Shaping a nanobody against a RelE/ParE family toxin

This site on a type II toxin-antitoxin system RelE/ParE family toxin poses a problem of mixed chemistry. Greasy side chains lie beside amides, hydroxyls and charges, across both loops and strands. A binder must cover the nonpolar surface without leaving polar groups buried and unpartnered.

The target sequence: MICLSDFMAYSLKYNEKAKQEIKKHCKKNKEMEKVIRRKLRQIIENPFYFKPLRKPMQNLRRVHILKSFVLVYSIQEKDKTVTVELFKHHDEVYKF

The starting nanobody: QVQLQESGGGLVQAGGSLRLSCAASGSISSIIIMTWYRQAPGKQREWVATMFPSGSTIYASSVEGRFTLSRDNAKNTVYLQMNSLKPEDTAVYYCNLADLGGNYWGQGTQVTVSS

Computed backbone of the complex, before any changes:
Amino acid sequence: MICLSDFMAYSLKYNEKAKQEIKKHCKKNKEMEKVIRRKLRQIIENPFYFKPLRKPMQNLRRVHILKSFVLVYSIQEKDKTVTVELFKHHDEVYKF
Amino acid sequence: QVQLQESGGGLVQAGGSLRLSCAASGSISSIIIMTWYRQAPGKQREWVATMFPSGSTIYASSVEGRFTLSRDNAKNTVYLQMNSLKPEDTAVYYCNLADLGGNYWGQGTQVTVSS
């Protein structure tokens, strides 16, 4: 049983605000759409691959998209679900 | 910047319920994550539960099924509903709000569960 659970892909959910930001930017930039799709595939196959954020946000993980955007996601391990929580230009993420 | 007001603690008999509140004011639009911690006398502060921007939640195994997070965005308030309380839940409960630049702590609210 443990070996079978190691191969299950996670389900993917979106914070609605993050979903709209992704749609907006992908409409303008098809390369961004390709990169996001590839990164999301990597994430749902192994959501623990990318490093967690610093304490107290260690339950969030960050992935760079192209040069200037950040995708942040959370993991609900009991539900085998990854939730995309934020998608923002990195200057906006670090403003406070 | 951001000010937190915790409330709802008190004394309750085992098996009882309490609802804690964490009300935030100030410049809260950048807040990404809300987390409850607790600290019992003589013990290290321990993580209890987290609410993510999406509203998704995760819980420590010791409280899962008994505690429930919720929020009221109009009041900028996160609630921790604590049911089926046990003496080992006795602690000061702290609310933490964080963004990528820093984090904010409340002063804590005492929860005491008698047998």

All structures and binding outcomes here are computed from models of the complex, not measured. Residues are numbered sequentially along each chain, not by an antibody scheme. Mutations are always in the binder, and each variant is built on and compared with the working design, the best one so far.

1. How does I58F compare with the starting design in affinity? It is predicted to fall short. In CDR2, I58 rests against target N59 and Q76, whereas the phenylalanine variant cannot be placed with confidence. The ring may be too bulky here, though there is no reliable structure to confirm it. I58 stays.

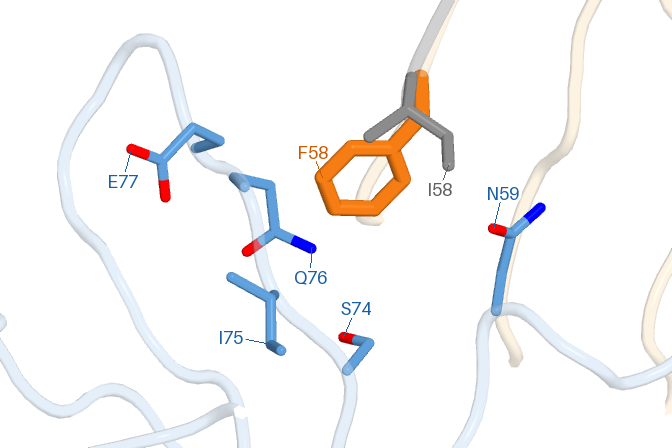
I58F is laid onto the earlier pose near target N59 and Q76, with the old side chain gray, the new one orange and target residues blue. Dashes in these pictures mark polar contacts in a single prediction; a bond that most other predictions lack is treated as absent in the text.

2. Should I worry about what S30T does to binding? No, it seems to leave predicted binding alone. S30 in CDR1 only grazes target F96, and threonine keeps its hydroxyl while adding a methyl. The variant's pose is uncertain, so contacts cannot explain the tie. The working design keeps serine.

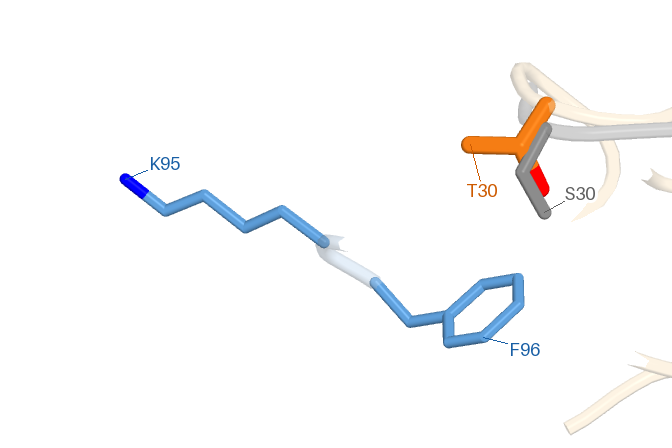
S30T is shown beside target K95 and F96.

3. Would F52W be a step backward? Yes, modelled binding worsens. F52 in CDR2 lies against target N59, L60, S74 and E85, spanning loop and strand residues. Tryptophan yields no dependable pose, perhaps because its double ring exceeds the available room. F52 stays.

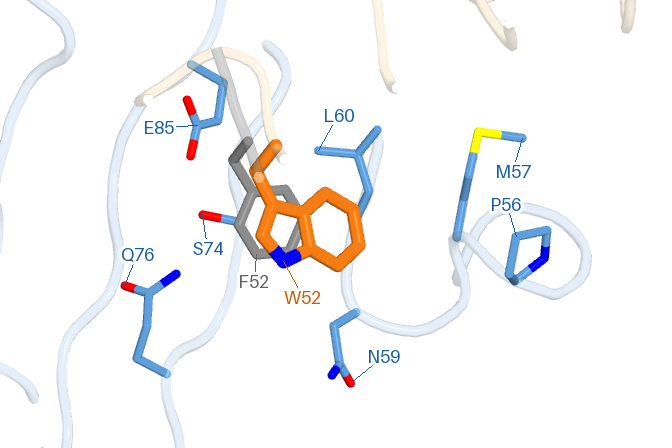
F52W is shown among target N59, L60, S74 and E85.

4. Is the interaction likely to be reinforced by I33V together with F52L? Yes, the prediction is a stronger interaction. In CDR1, V33 keeps the isoleucine's contacts with target M57 and L60 despite being a carbon smaller. Binder L52 retains target L60 but gives up N59, S74 and E85. Meanwhile CDR3 gains contacts: A98 meets target P56, D99 forms a backbone hydrogen bond with target R54, and L100 reaches target Y94. Smaller side chains may let the loops settle differently, but neither mutation can be credited alone. Both enter the working design.

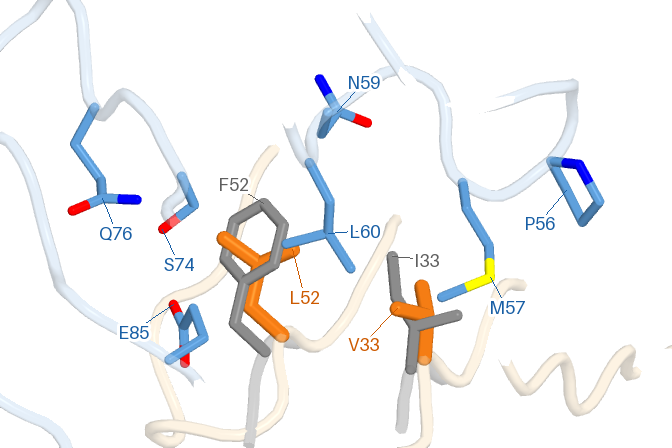
I33V and F52L are shown with target M57, N59, L60, S74 and E85.

5. Does the N103E variant hold onto the target as well as before? Yes, and it is predicted to hold even better. N103 in CDR3 brushes target K55 and P56, while glutamate brushes only P56. A negative charge could suit the nearby target R54 and K55, but no salt bridge appears, and the contacts do not explain the gain. E103 is carried forward.

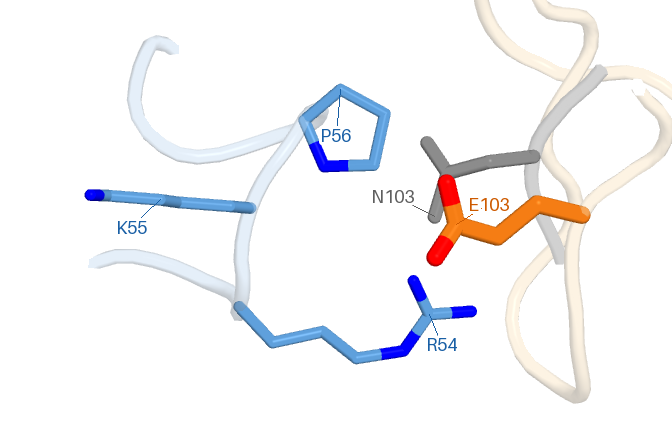
N103E is shown near target R54, K55 and P56.

6. Should I58Q be considered a downgrade from the working design? Yes, a predicted downgrade. Binder I58 packs against target N59, and glutamine replaces that packing with a hydrogen bond, while binder L100 picks up target L53. A polar group must shed water to form such a bond, so the exchange may not repay the lost nonpolar contact. I58 is retained.

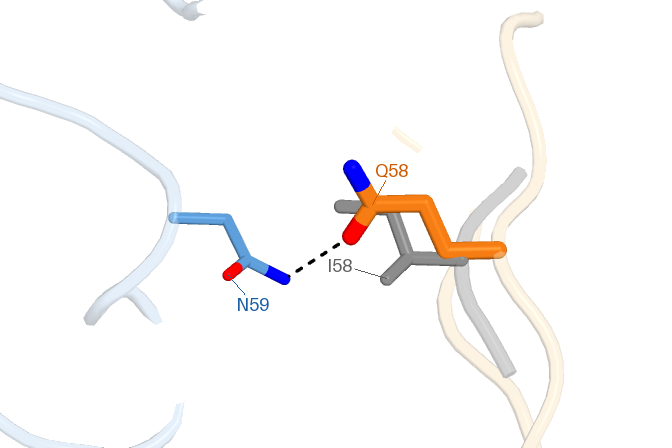
I58Q is shown beside target N59.

7. How does L52F compare with the working design in affinity? It comes out ahead in the prediction. In this model binder L52 touches target L60 and E85, and the restored ring adds N59 and S74. Binder S56 and I58 also gain target Q76, and framework E64 meets target K78, although CDR3 loses the contacts of A98 with target M57 and L100 with target Y94. The flat ring appears to fill this spot better, which hints that I33V was the useful half of the earlier pair. F52 joins V33 and E103 in the working design.

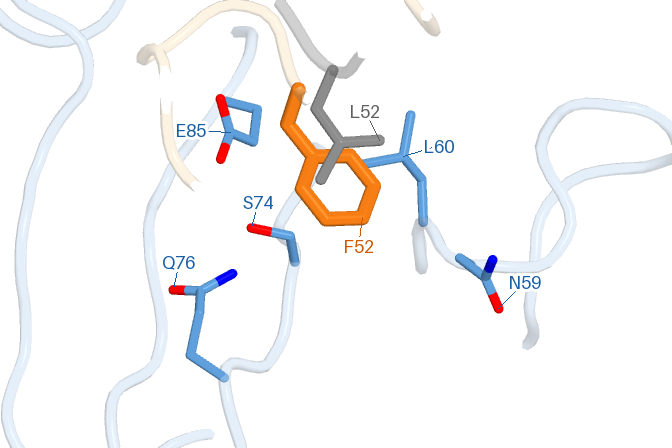
L52F is shown among target N59, L60, S74 and E85.

8. Is there reason to worry about D99T? Yes, binding is predicted to worsen. D99 in CDR3 only skims target M57, and threonine makes a backbone hydrogen bond with target R54. However, the pose shifts, parting binder I32 from target M57 and binder E103 from target P56. The lost packing may outweigh the new bond. D99 stays.

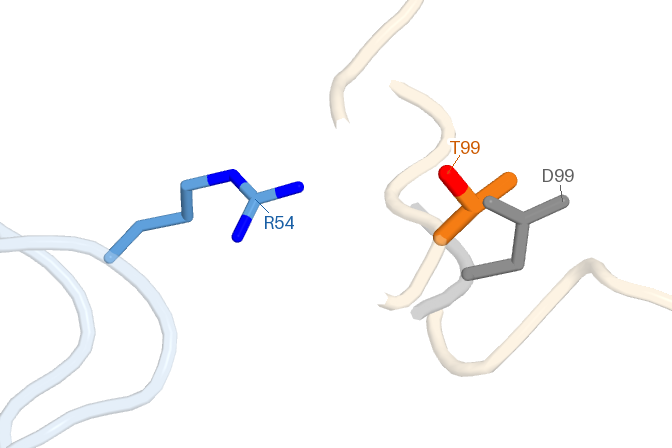
D99T is shown near target R54, with the old binder laid onto the new pose.

9. Would I31F be a step backward? No, it is a predicted step forward. I31 in CDR1 has no consistent contact with the target, but phenylalanine reaches target M57, L60, E85 and L86. In exchange, binder I32 lets go of target M57 and L86, and binder P53 of target E85. One ring seems to cover this largely nonpolar patch better than those separate contacts do. F31 enters the working design.

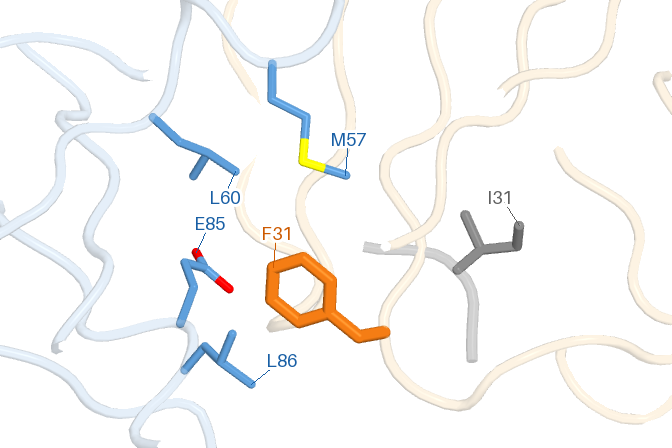
I31F is shown with target M57, L60, E85 and L86, with the old binder laid onto the new pose.

10. With F31 in place, is D99T likely to reinforce the interaction? No, it is expected to undermine it. A faint contact with target M57 gives way to faint ones with R54 and F96. Binder F31 loses target M57, E85 and L86, while binder I32 and P53 return to target L86 and E85, respectively. In both settings threonine disturbs packing elsewhere, suggesting that D99 helps indirectly to position the loops. Aspartate is kept.

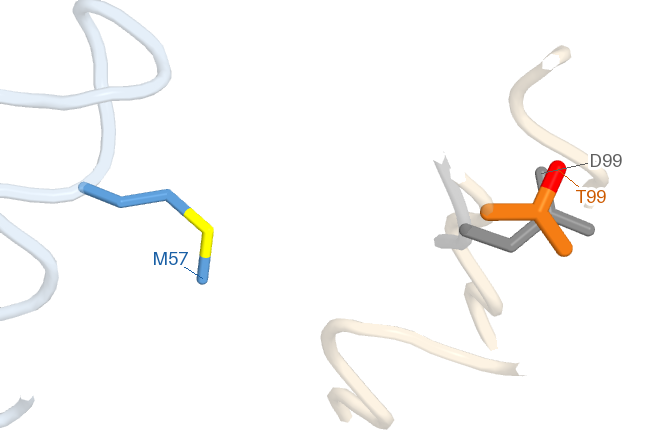
D99T is shown near target M57.

11. Does the L100I variant hold on as well as before? No, its predicted hold is far weaker. L100 in CDR3 sits against target M57 and V93, while isoleucine keeps V93 and trades M57 for F96. The two are equal in size, so shape is the likely cause: branching next to the backbone may keep isoleucine from reaching the methionine. L100 stays.

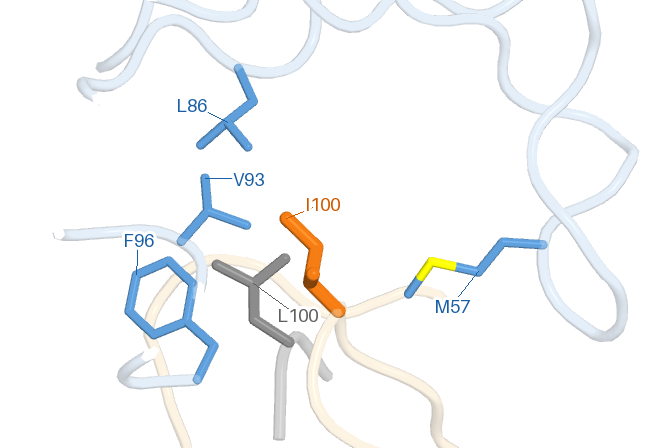
L100I is shown with target M57, V93 and F96.

12. Should F52Y with I58E count as a downgrade? Yes, a large one by the prediction. Binder Y52 keeps target N59, L60 and S74 but loses E85, which binder P53 now touches. Where I58 packs against target N59 and Q76, glutamate merely grazes those residues and I75. Both mutations add polarity that may be costly to bury, and their effects cannot be separated. Neither is kept.

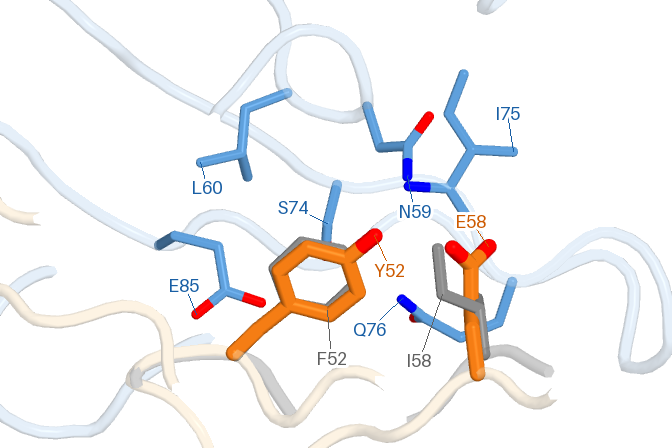
F52Y and I58E are shown with target N59, L60, S74, Q76 and E85.

13. How does S54N compare with the working design? Its predicted affinity falls far short. S54 in CDR2 rests on target N15 and hydrogen-bonds to target E85 through both backbone and side chain. The asparagine variant has no trustworthy pose. A short hydroxyl plausibly meets the carboxylate at a distance that the longer amide cannot match. S54 remains.

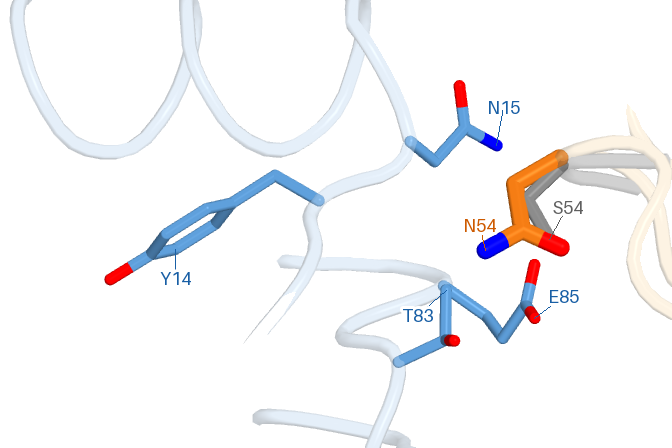
S54N is laid onto the earlier pose near target N15, T83 and E85.

14. Should I be concerned about S30G? Yes, binding is expected to weaken. Binder S30 now lightly touches target K17. Glycine makes no lasting contact, and binder L100 loses target V93. Since threonine was tolerated earlier, glycine's extra flexibility may be unsettling CDR1, though so slight a contact explains little. Serine stays.

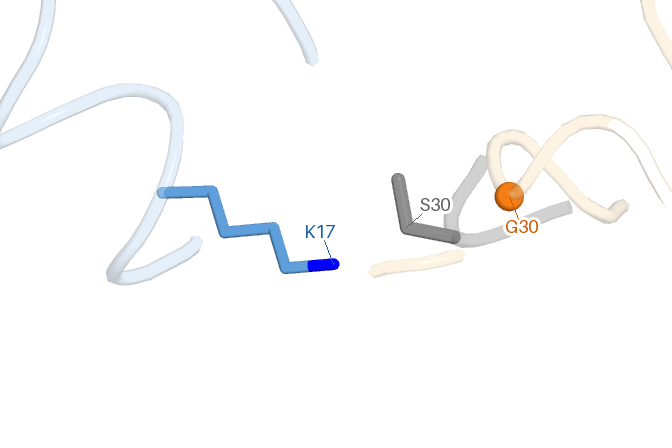
S30G is shown near target K17.

15. Would F31L set this binder back? Yes, computed binding worsens greatly. Leucine still meets target M57, L60 and L86 but lacks the ring's contact with E85. Greasiness alone appears insufficient here, and the breadth of the aromatic face probably matters. F31 is retained.

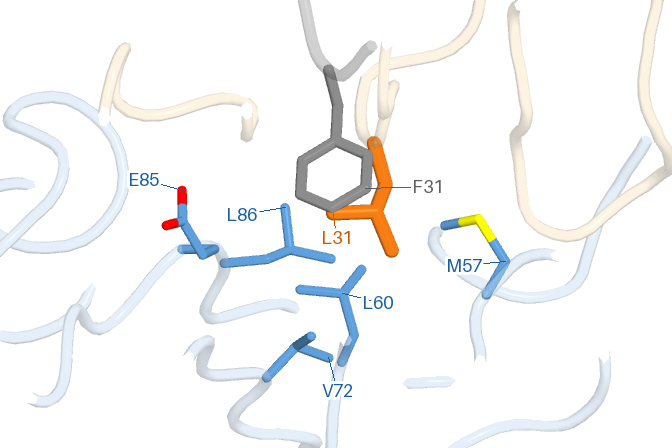
F31L is shown among target M57, L60, E85 and L86.

16. Is F52L on its own likely to reinforce the interaction? No, it is predicted to undermine it severely. Leucine keeps target L60 and S74 but loses N59 and E85. Binder S56 also loses its hydrogen bond to target T83, and binder I58 its packing against target Q76. This agrees with the gain from L52F and suggests that the ring helps seat the rest of CDR2. F52 stays.

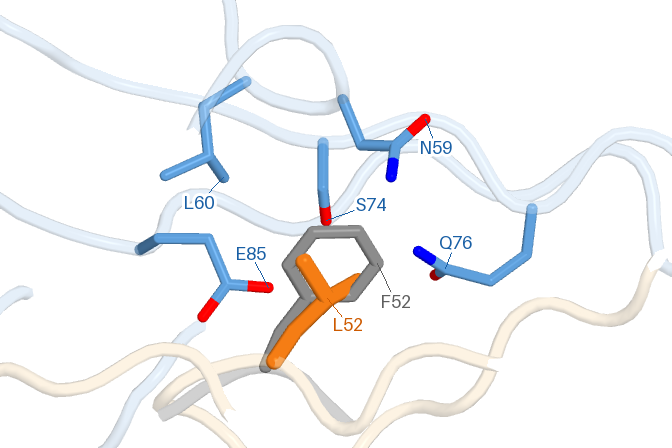
F52L is shown with target N59, L60, S74, Q76 and E85.

17. Does a variant with both F31L and L100I hold on as well as the working design? No, it is modelled to hold far less well. Binder L31 again misses target E85, and I100 leaves target M57 and V93 for F96. New contacts from binder S29 to target F96 and binder P53 to target E85 apparently do not compensate. Each mutation fares badly alone, and pairing them brings no rescue. Neither is kept.

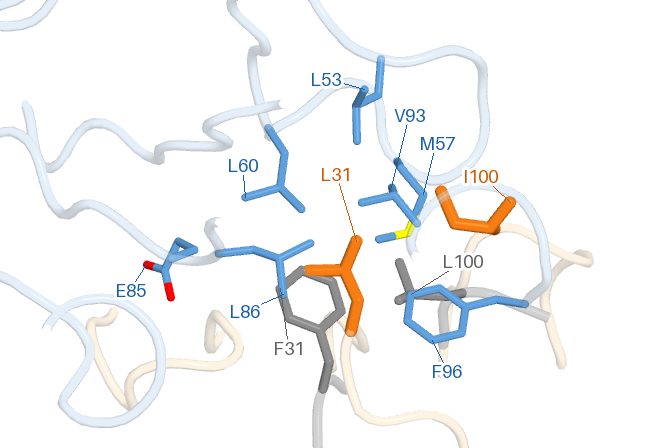
F31L and L100I are shown with target M57, L60, E85, L86, V93 and F96.

The best design overall carries I31F, I33V and N103E. It is predicted to bind far better than the starting nanobody, and its interface is modelled with confidence.

The final sequence: QVQLQESGGGLVQAGGSLRLSCAASGSISSFIVMTWYRQAPGKQREWVATMFPSGSTIYASSVEGRFTLSRDNAKNTVYLQMNSLKPEDTAVYYCNLADLGGEYWGQGTQVTVSS

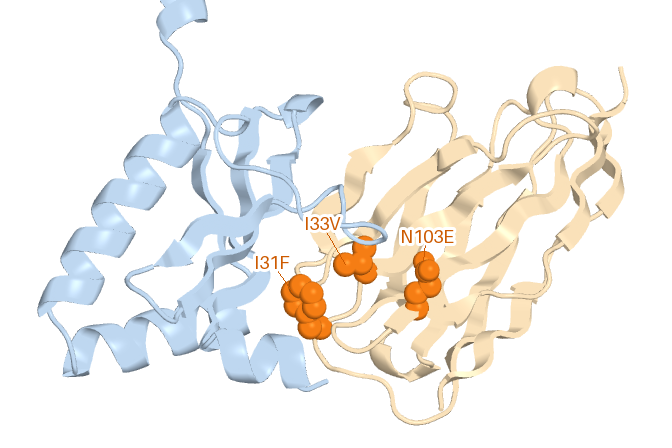
The whole final complex is shown with the target pale blue, the binder pale orange and the I31F, I33V and N103E side chains as orange spheres.

What does this target want from a binder? The predictions favor phenylalanine at binder positions 31 and 52, both touching target L60 and E85, with the first extending to target M57 and L86 and the second to N59 and S74. They favor leucine at 100 against target M57 and V93, isoleucine at 58 against target N59 and Q76, and a small hydroxyl at 54 to bond with target E85. Around these, binder S56 hydrogen-bonds to target T83, binder E64 forms a salt bridge with target K78, and binder G101 pairs backbone to backbone with target F96. Glutamate is favored at binder position 103 and aspartate at 99, while valine at 33 is probably helpful but is never tested alone.

The predictions disfavor shrinking either ring to leucine in the finished interface, adding bulk at binder position 52, 54 or 58, making 58 polar, moving the branch at 100, or placing glycine at 30. They tend to reward well-fitted packing over a new hydrogen bond gained at its expense.